How does a small helical protein cover a greasy patch that is ringed with charge? That is the problem posed by our target, an SseB protein N-terminal domain-containing protein from Lentzea. Two of its helices display valines and other nonpolar side chains, with arginines and acidic residues close beside them. Nothing here is measured: the structures are models, and every verdict on binding comes from a computed rating of the interface.

Here is the target: MVKPLVTREMRERARRVPNNWLHVIDPAHDSAADVPAEAVIGRYLVDARGEISDQYVPNPRYQPREVTFENDLESVMYLVQRGYEDKQTLVDAVLAADLLLPADPAREPRRHLVMRGDTVDVFASEQARPRDWPPHWHRFRGVELAVVVDALDRPVTLLVTAQGGVQFEIPGDLLVEGLRDVITMG

And here is the starting minibinder: MESLEEVLEELPEEAVSVLYIIANGMGISLEEVVDKFYRGSKTPEDKKEALEEAYELLKEVYKKEFAN

Predicted complex (target, then binder):
């Protein structure tokens, strides 16, 4: 029922197939030229401009492969990517997670956020980190990061990366909204 | 009067995490956070308001810390 979340990579691929279908491929399958029918999660209709439309058709032959996850956040990200969980579940998983964020060694030991414009890079596990990245990292609980984002009072987008290259953009205000819901629960 | 352990058991895990974050950010113990902002409140609504007040104080601390 839930449609897979549309990613930047999917939008890039869609632009190459106007007036056709974008097939959503399970990333746990090899990216070889011959994609078996059971690896296709579903398909989106792409319009004449190369933009993904609201028309999504799930593939009844889809068979997910077993995947080993390092933590609950990565398992949720996998499920969201395949349309088994929704964006709210993703936000809740981020709030509950231990996150890795880049650190600027010139600013250490002072705590800080490294931002690229309005984007904060967030990694779900050690395995999700770029291999050539410097060894300077902050650890944040997701709820702590949400407090920081709320305190900045400016636009923030989290780019959350899991191992295998799965990425989602989460608006900062959605993360803060999720945190405030936790605070007000009685 | 509720013990610290009783207070923590009443709350969702995420709310307990927020209390720890508040304690750490303000440089006080978790029991001090509970005493200052949670104990003595007579109703569930008063306890929620106290937690919200503590959260807003933490935001001010973090605003200064992360201001760059």
């Amino acid at each position: 029922m839930v449609k897979p979340l549309v990613t930047r990579e999917m939008r890039e691929r869609a632009r190459r197939v106007p007036n056709n279908w974008l097939h959503v491929i399970d990333p746990a399958h090899d990216s070889a030229a011959d994609v078996p029918a059971e690896a296709v999660i579903g398909r989106y209709l792409v319009d004449a401009r190369g933009e993904i439309s609201d028309q999504y058709v799930p593939n009844p032959r889809y068979q997910p492969r077993e995947v080993t996850f390092e933590n609950d956040l990565e398992s949720v990200m996998y499920l969201v990517q395949r349309g088994y969980e929704d964006k709210q579940t993703l936000v809740d998983a981020v709030l509950a997670a231990d996150l890795l964020l880049p650190a600027d060694p010139a600013r250490e030991p002072r705590r800080h956020l490294v931002m690229r414009g309005d984007t904060v890079d967030v990694f779900a596990s050690e395995q999700a980190r770029p291999r050539d990245w410097p060894p300077h990292w902050h650890r944040f609980r997701g709820v702590e990061l949400a407090v920081v984002v709320d305190a900045l009072d400016r636009p923030v987008t989290l780019l959350v990366t899991a191992q295998g290259g799965v990425q989602f953009e989460i608006p900062g205000d959605l993360l803060v909204e999720g945190l405030r819901d936790v605070i007000t629960m009685g | 009067m509720e013990s610290l352990e009783e207070v923590l058991e009443e709350l969702p895990e995420e709310a307990v995490s927020v209390l720890y974050i508040i304690a750490n950010g303000m440089g006080i113990s978790l029991e001090e956070v509970v005493d200052k902002f949670y104990r003595g409140s007579k109703t569930p609504e008063d306890k929620k308001e106290a937690l919200e007040e503590a959260y807003e104080l933490l935001k001010e601390v973090y605003k200064k810390e992360f201001a760059n």

The binder has 68 residues, so any higher number belongs to the target. Its fourth helix makes most of the contacts, with help from its second.

We begin with glutamine in place of both Leu51 and Glu52, and methionine in place of Phe66. The first two rest on the target's Ile183 and Thr184, while Phe66 lies against Arg111, His112, Leu113, Phe140 and Val148. Predicted affinity falls, and the model cannot place the binder reliably. Lost nonpolar packing is a plausible cause, but we cannot single out one change.

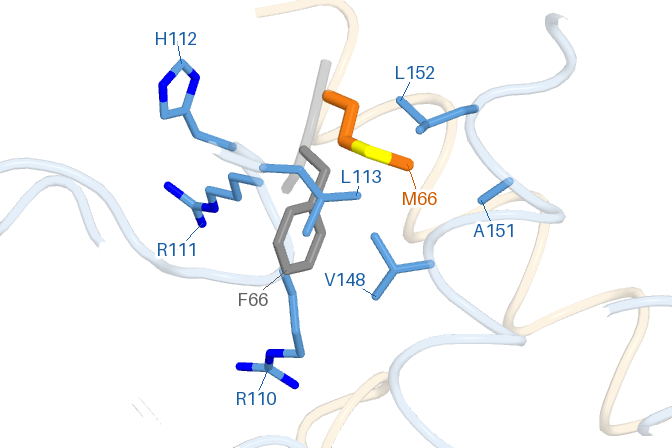
Methionine in place of Phe66 near His112 and Val148, with the old side chain gray, the new one orange and target residues blue. Each close-up shows one of several predicted models, with close polar atoms joined by dashes; the description keeps to bonds found in a majority of the models.

Next comes phenylalanine in place of Tyr62, a fourth-helix residue that covers Glu144, Val147 and Val148 and hydrogen-bonds to Glu144. The modelled interaction gets stronger, and we keep the change. The ring retains all its neighbours without the hydrogen bond. Perhaps that bond never repaid the cost of stripping water from the hydroxyl.

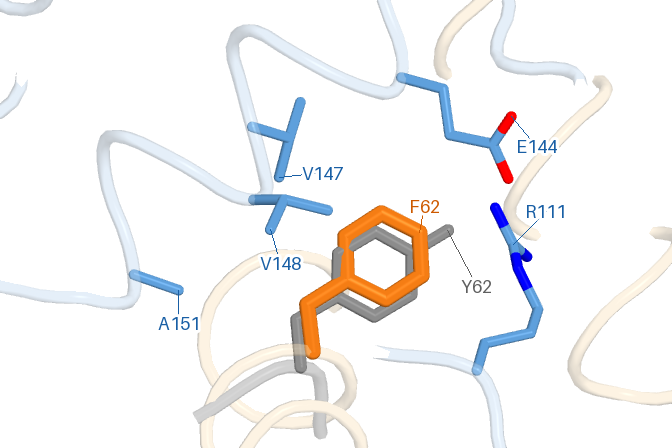
Phenylalanine in place of Tyr62, beside Glu144, Val147 and Val148.

Now take tryptophan in place of Tyr20, valine in place of Phe62 and tyrosine in place of Lys63. Tyr20 has no steady partner, Phe62 covers the patch we just saw, and Lys63 grazes Ala151. This variant is inferior by the score. Trp20 stays unengaged and Tyr63 meets Ala151, while Val62 keeps the valines but trades Glu144 for Ala151. Contacts with Val143 and Val182 also disappear. Valine may be too short to stand in for the ring.

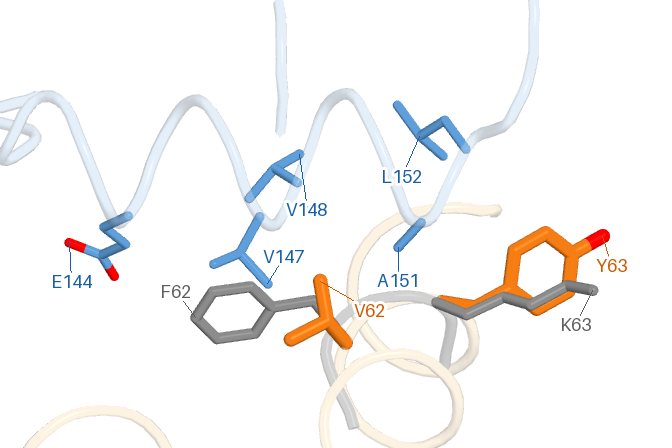
Valine in place of Phe62 and tyrosine in place of Lys63, near Val147, Val148 and Ala151.

Consider tryptophan in place of Pro12 and methionine in place of Lys59. The proline sits in a loop against Val182, and the lysine touches Ala151 and forms a salt bridge with Asp150. Predicted affinity decreases sharply. The binder shifts, Trp12 lands on Met185, and Met59 keeps its neighbours without the charge pairing. Either the bulkier loop or the missing bridge could be responsible.

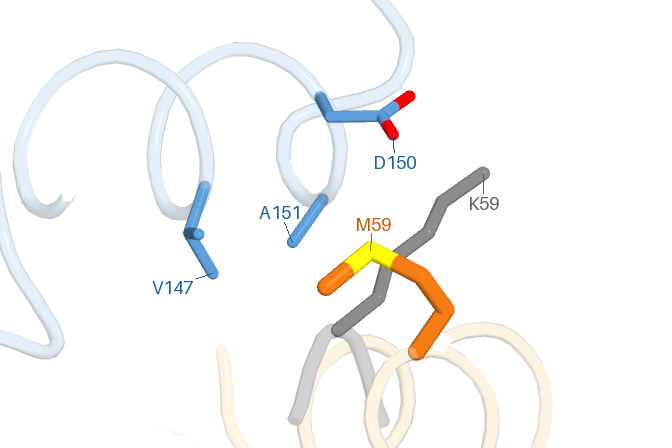
Methionine in place of Lys59, beside Asp150 and Ala151.

What about lysine in place of Ile21, on the second helix, with tyrosine in place of Phe62? Both old residues touch Glu144. The modelled interaction gets weaker, even though Lys21 forms a salt bridge to that glutamate and Tyr62 hydrogen-bonds to it. Tyrosine has already proved less favorable here, so the lysine's own effect is uncertain.

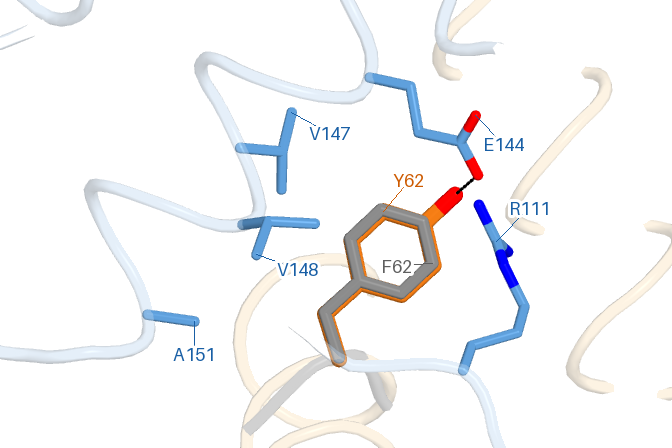
Tyrosine in place of Phe62, near Glu144, Val147 and Val148.

Another variant has aspartate in place of Glu52, which rests on Thr184, and arginine in place of Ala67, which brushes Arg110. The pair is predicted to be strongly deleterious. Asp52 leaves Thr184 and only skims Arg180, Arg67 finds no lasting partner, and the binder's Phe62 and Phe66 lose Glu144 and Phe140 respectively. Aspartate is shorter and less suited to helices than glutamate, which may contribute.

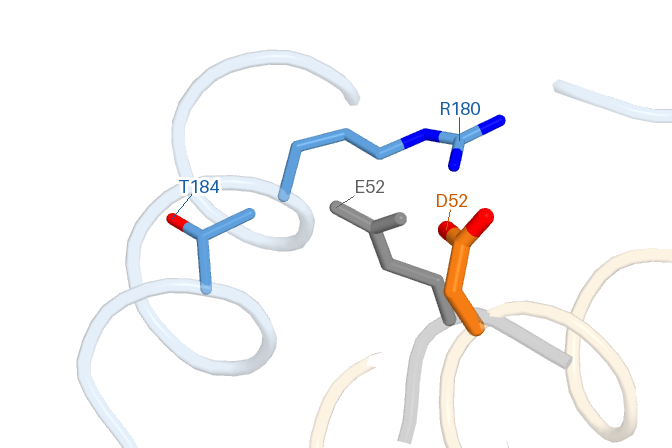
Aspartate in place of Glu52, with Arg180 and Thr184.

Then we have tyrosine in place of Glu14, isoleucine in place of Leu58 and glutamine in place of Lys64. In the best design so far, Glu14 lies across Val143, Leu179 and Val182, Leu58 meets Val147, and Lys64 has a backbone hydrogen bond with Arg110. Predicted affinity decreases. Tyr14 retains only Val182, Ile58 hardly reaches Val147, and Gln64 makes no steady contact, so the cost may be spread over all three sites.

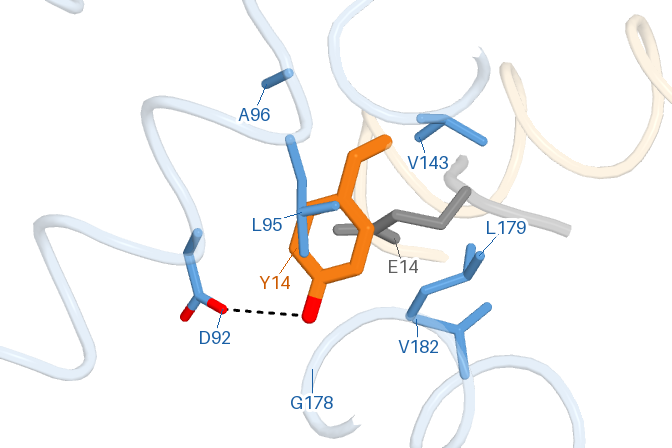
Tyrosine in place of Glu14, near Val143, Leu179 and Val182.

Now we see glutamate in place of Ser17, which touches Val143, and arginine in place of Lys48, which lies on Thr184 and hydrogen-bonds to its backbone. Predicted affinity rises, and both changes carry forward. From the second helix, Glu17 keeps Val143 and adds a salt bridge to Arg141, while Arg48 stays on Thr184 without the hydrogen bond. The new bridge is the likelier explanation, although it is not tested alone.

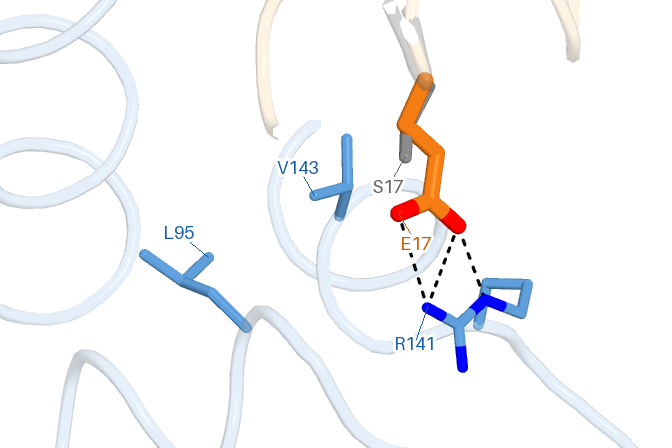
Glutamate in place of Ser17, beside Arg141 and Val143.

On the fourth helix, take proline in place of Lys47, which has no steady target contact, and valine in place of Phe66, which nestles among Arg111, His112, Phe140 and Val148. The result is far inferior by the score, and no dependable binding arrangement emerges. Proline could disturb the helix, and valine probably cannot fill the space left by the ring.

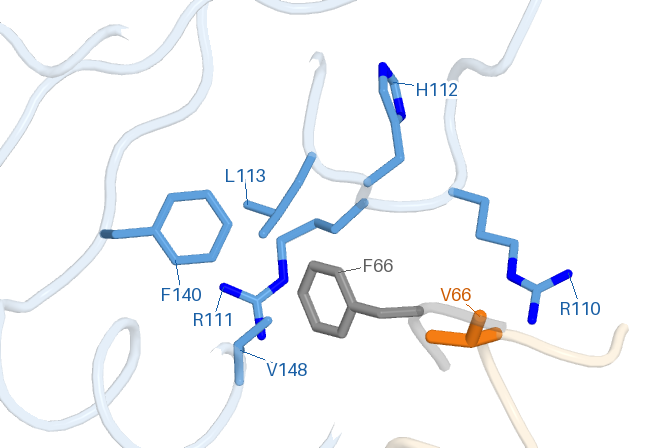
Valine in place of Phe66 near Arg111, His112, Phe140 and Val148, with the variant laid onto the earlier design's pose.

Here is a single change: arginine in place of Glu56, the salt-bridge partner of Arg180. The modelled interaction gets weaker. Arg56 holds no target residue, and the binder's neighbouring Tyr55 also loses Arg180. The natural inference is that this target arginine prefers a negative charge opposite it.

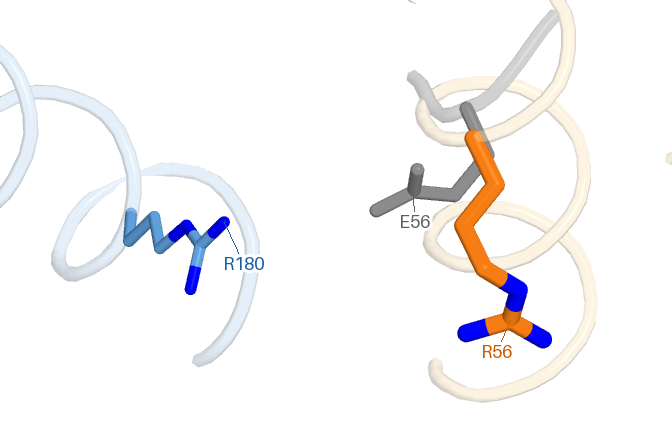
Arginine in place of Glu56, with Arg180.

Back on the second helix, we have leucine in place of both Ile21, which touches Glu144, and Ile22, which has no regular partner. This is predicted to be beneficial, giving a new best design so far. Leu21 still touches Glu144 and Leu22 remains unengaged, so the contacts do not explain the gain. Leucine's greater preference for helices might.

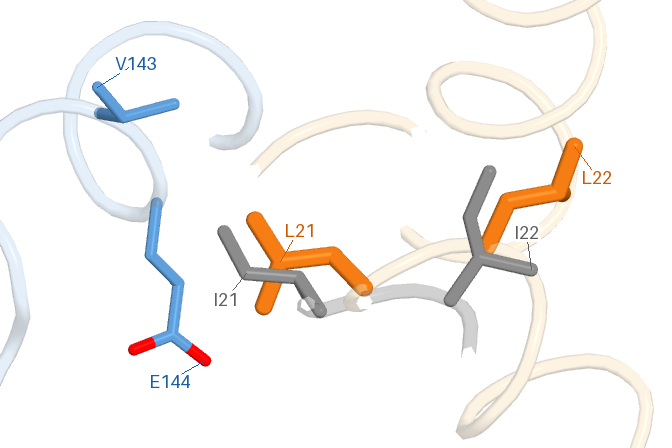
Leucine in place of Ile21 and Ile22, near Val143 and Glu144.

Next is glutamine in place of Glu14, over Val143, Leu179 and Val182, with serine in place of Thr43, a loop residue without steady target contact. Predicted affinity is essentially unchanged, and neither change is kept. Gln14 touches the same residues, suggesting that shape matters more than charge at this position.

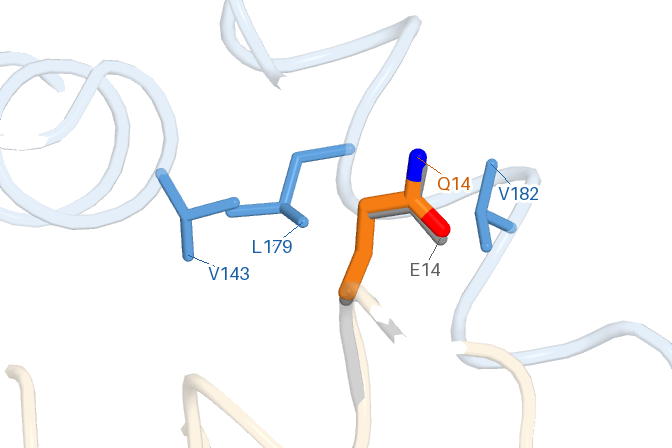
Glutamine in place of Glu14, with Val143, Leu179 and Val182.

Consider isoleucine in place of Leu21, tyrosine in place of Phe62 and glutamine in place of Glu65. Leu21 and Phe62 both touch Glu144, and Glu65 pairs with Arg111. Predicted affinity falls. Ile21 keeps its contact, Tyr62 regains its hydrogen bond, and Gln65 exchanges the salt bridge for a hydrogen bond to the backbone of Arg110. With two earlier changes reversed, we cannot pin the result on that bridge.

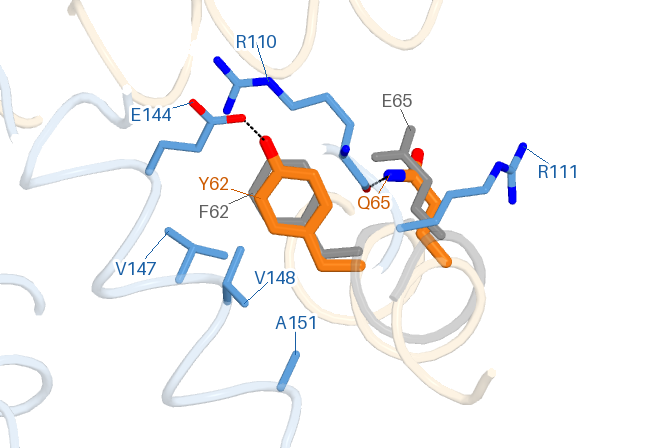
Tyrosine in place of Phe62 and glutamine in place of Glu65, near Arg110, Arg111 and Glu144.

Now take alanine in place of Leu51, methionine in place of Glu52 and glutamate in place of Leu57. By now Leu51 only grazes Ile183, Glu52 rests on Thr184, and Leu57 has no steady partner. Predicted affinity increases, and all three are retained. Met52 spans Arg180, Ile183 and Thr184, Ala51 and Pro12 settle against Ile183, and Glu57 remains unengaged. A small side chain beside a long, flexible, nonpolar one may allow a closer fit.

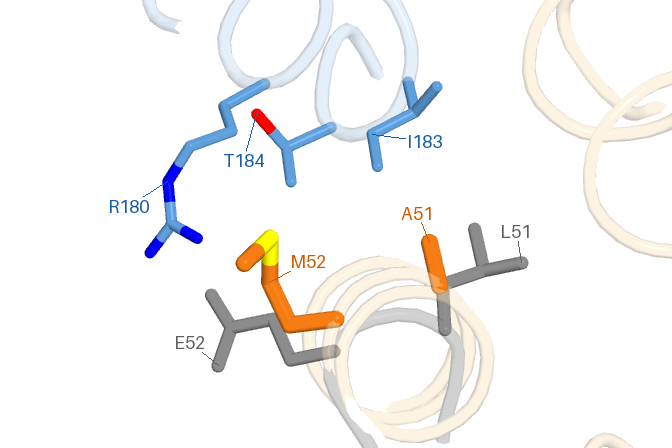
Methionine in place of Glu52 and alanine in place of Leu51, with Arg180, Ile183 and Thr184.

What happens with isoleucine in place of Pro12, which now sits on Val182 and Ile183? The modelled interaction gets much weaker. Isoleucine scarcely reaches either residue, so being nonpolar is apparently not enough. Proline's compact ring may hold the loop in a shape that fits.

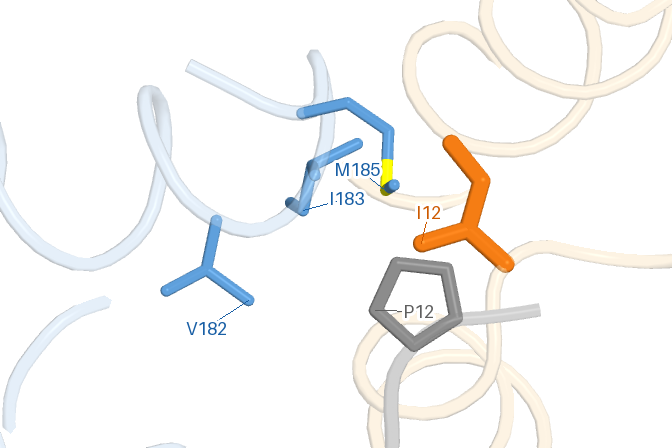
Isoleucine in place of Pro12, near Val182, Ile183 and Met185.

We turn to asparagine in place of Leu21, which lies against Glu144. Predicted affinity falls steeply. Asn21 leaves Glu144 and merely brushes Arg141 and Val143, while Pro12 loses Ile183. A short polar side chain probably supplies neither leucine's packing nor its support for the helix.

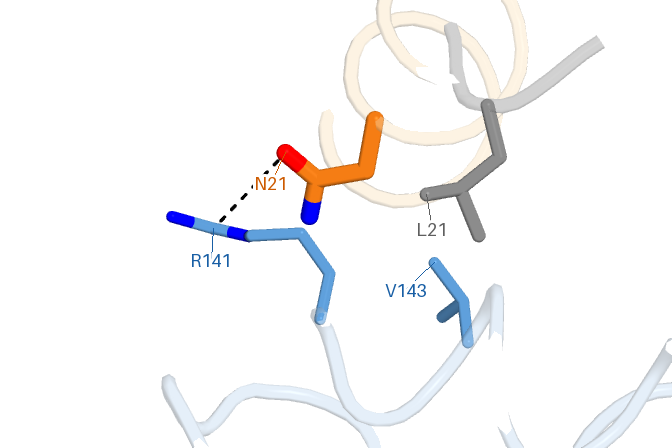
Asparagine in place of Leu21 near Arg141 and Val143, with the old binder laid onto the new pose.

The best design overall therefore carries Glu17, Leu21, Leu22, Arg48, Ala51, Met52, Glu57 and Phe62. It is far superior to the start by the score, and its interface is predicted with confidence.

Here is its sequence: MESLEEVLEELPEEAVEVLYLLANGMGISLEEVVDKFYRGSKTPEDKREAAMEAYEELKEVFKKEFAN

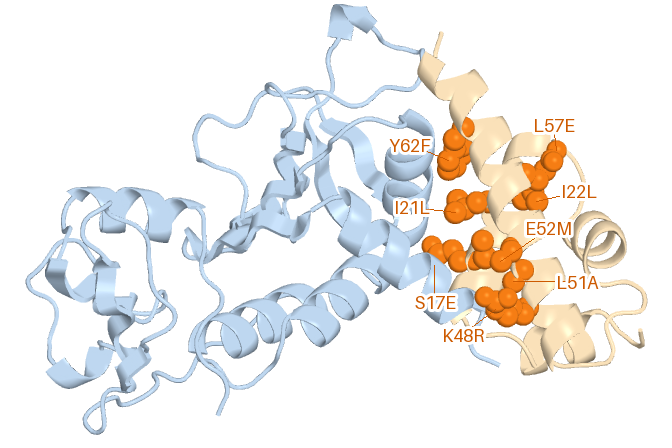
The whole final complex, with the target pale blue, the binder pale orange and side chains that differ from the start as orange spheres.

So what does this target want? The predictions favor a closely fitted, largely nonpolar face. That means phenylalanine at binder position 62 over Val147 and Val148, proline at 12 against Val182 and Ile183, and a nonpolar residue such as leucine at 21. Grouped changes also support a ring at 66 beside Phe140, and alanine at 51 with methionine at 52 around Ile183. Tyr55 spans both target helices and hydrogen-bonds to Asp150, though it is never varied.

Around that face, the predictions favor complementary charges. The clearest case is Glu56 opposite Arg180, with less direct support for Glu17 opposite Arg141, Lys59 opposite Asp150 and Glu65 opposite Arg111. Position 14 appears to accept either glutamate or glutamine. The models argue against a ring hydroxyl at 62, a positive charge at 56, a short polar residue at 21 and replacing the proline at 12. More tentatively, they also discourage shrinking the side chains at 62 and 66.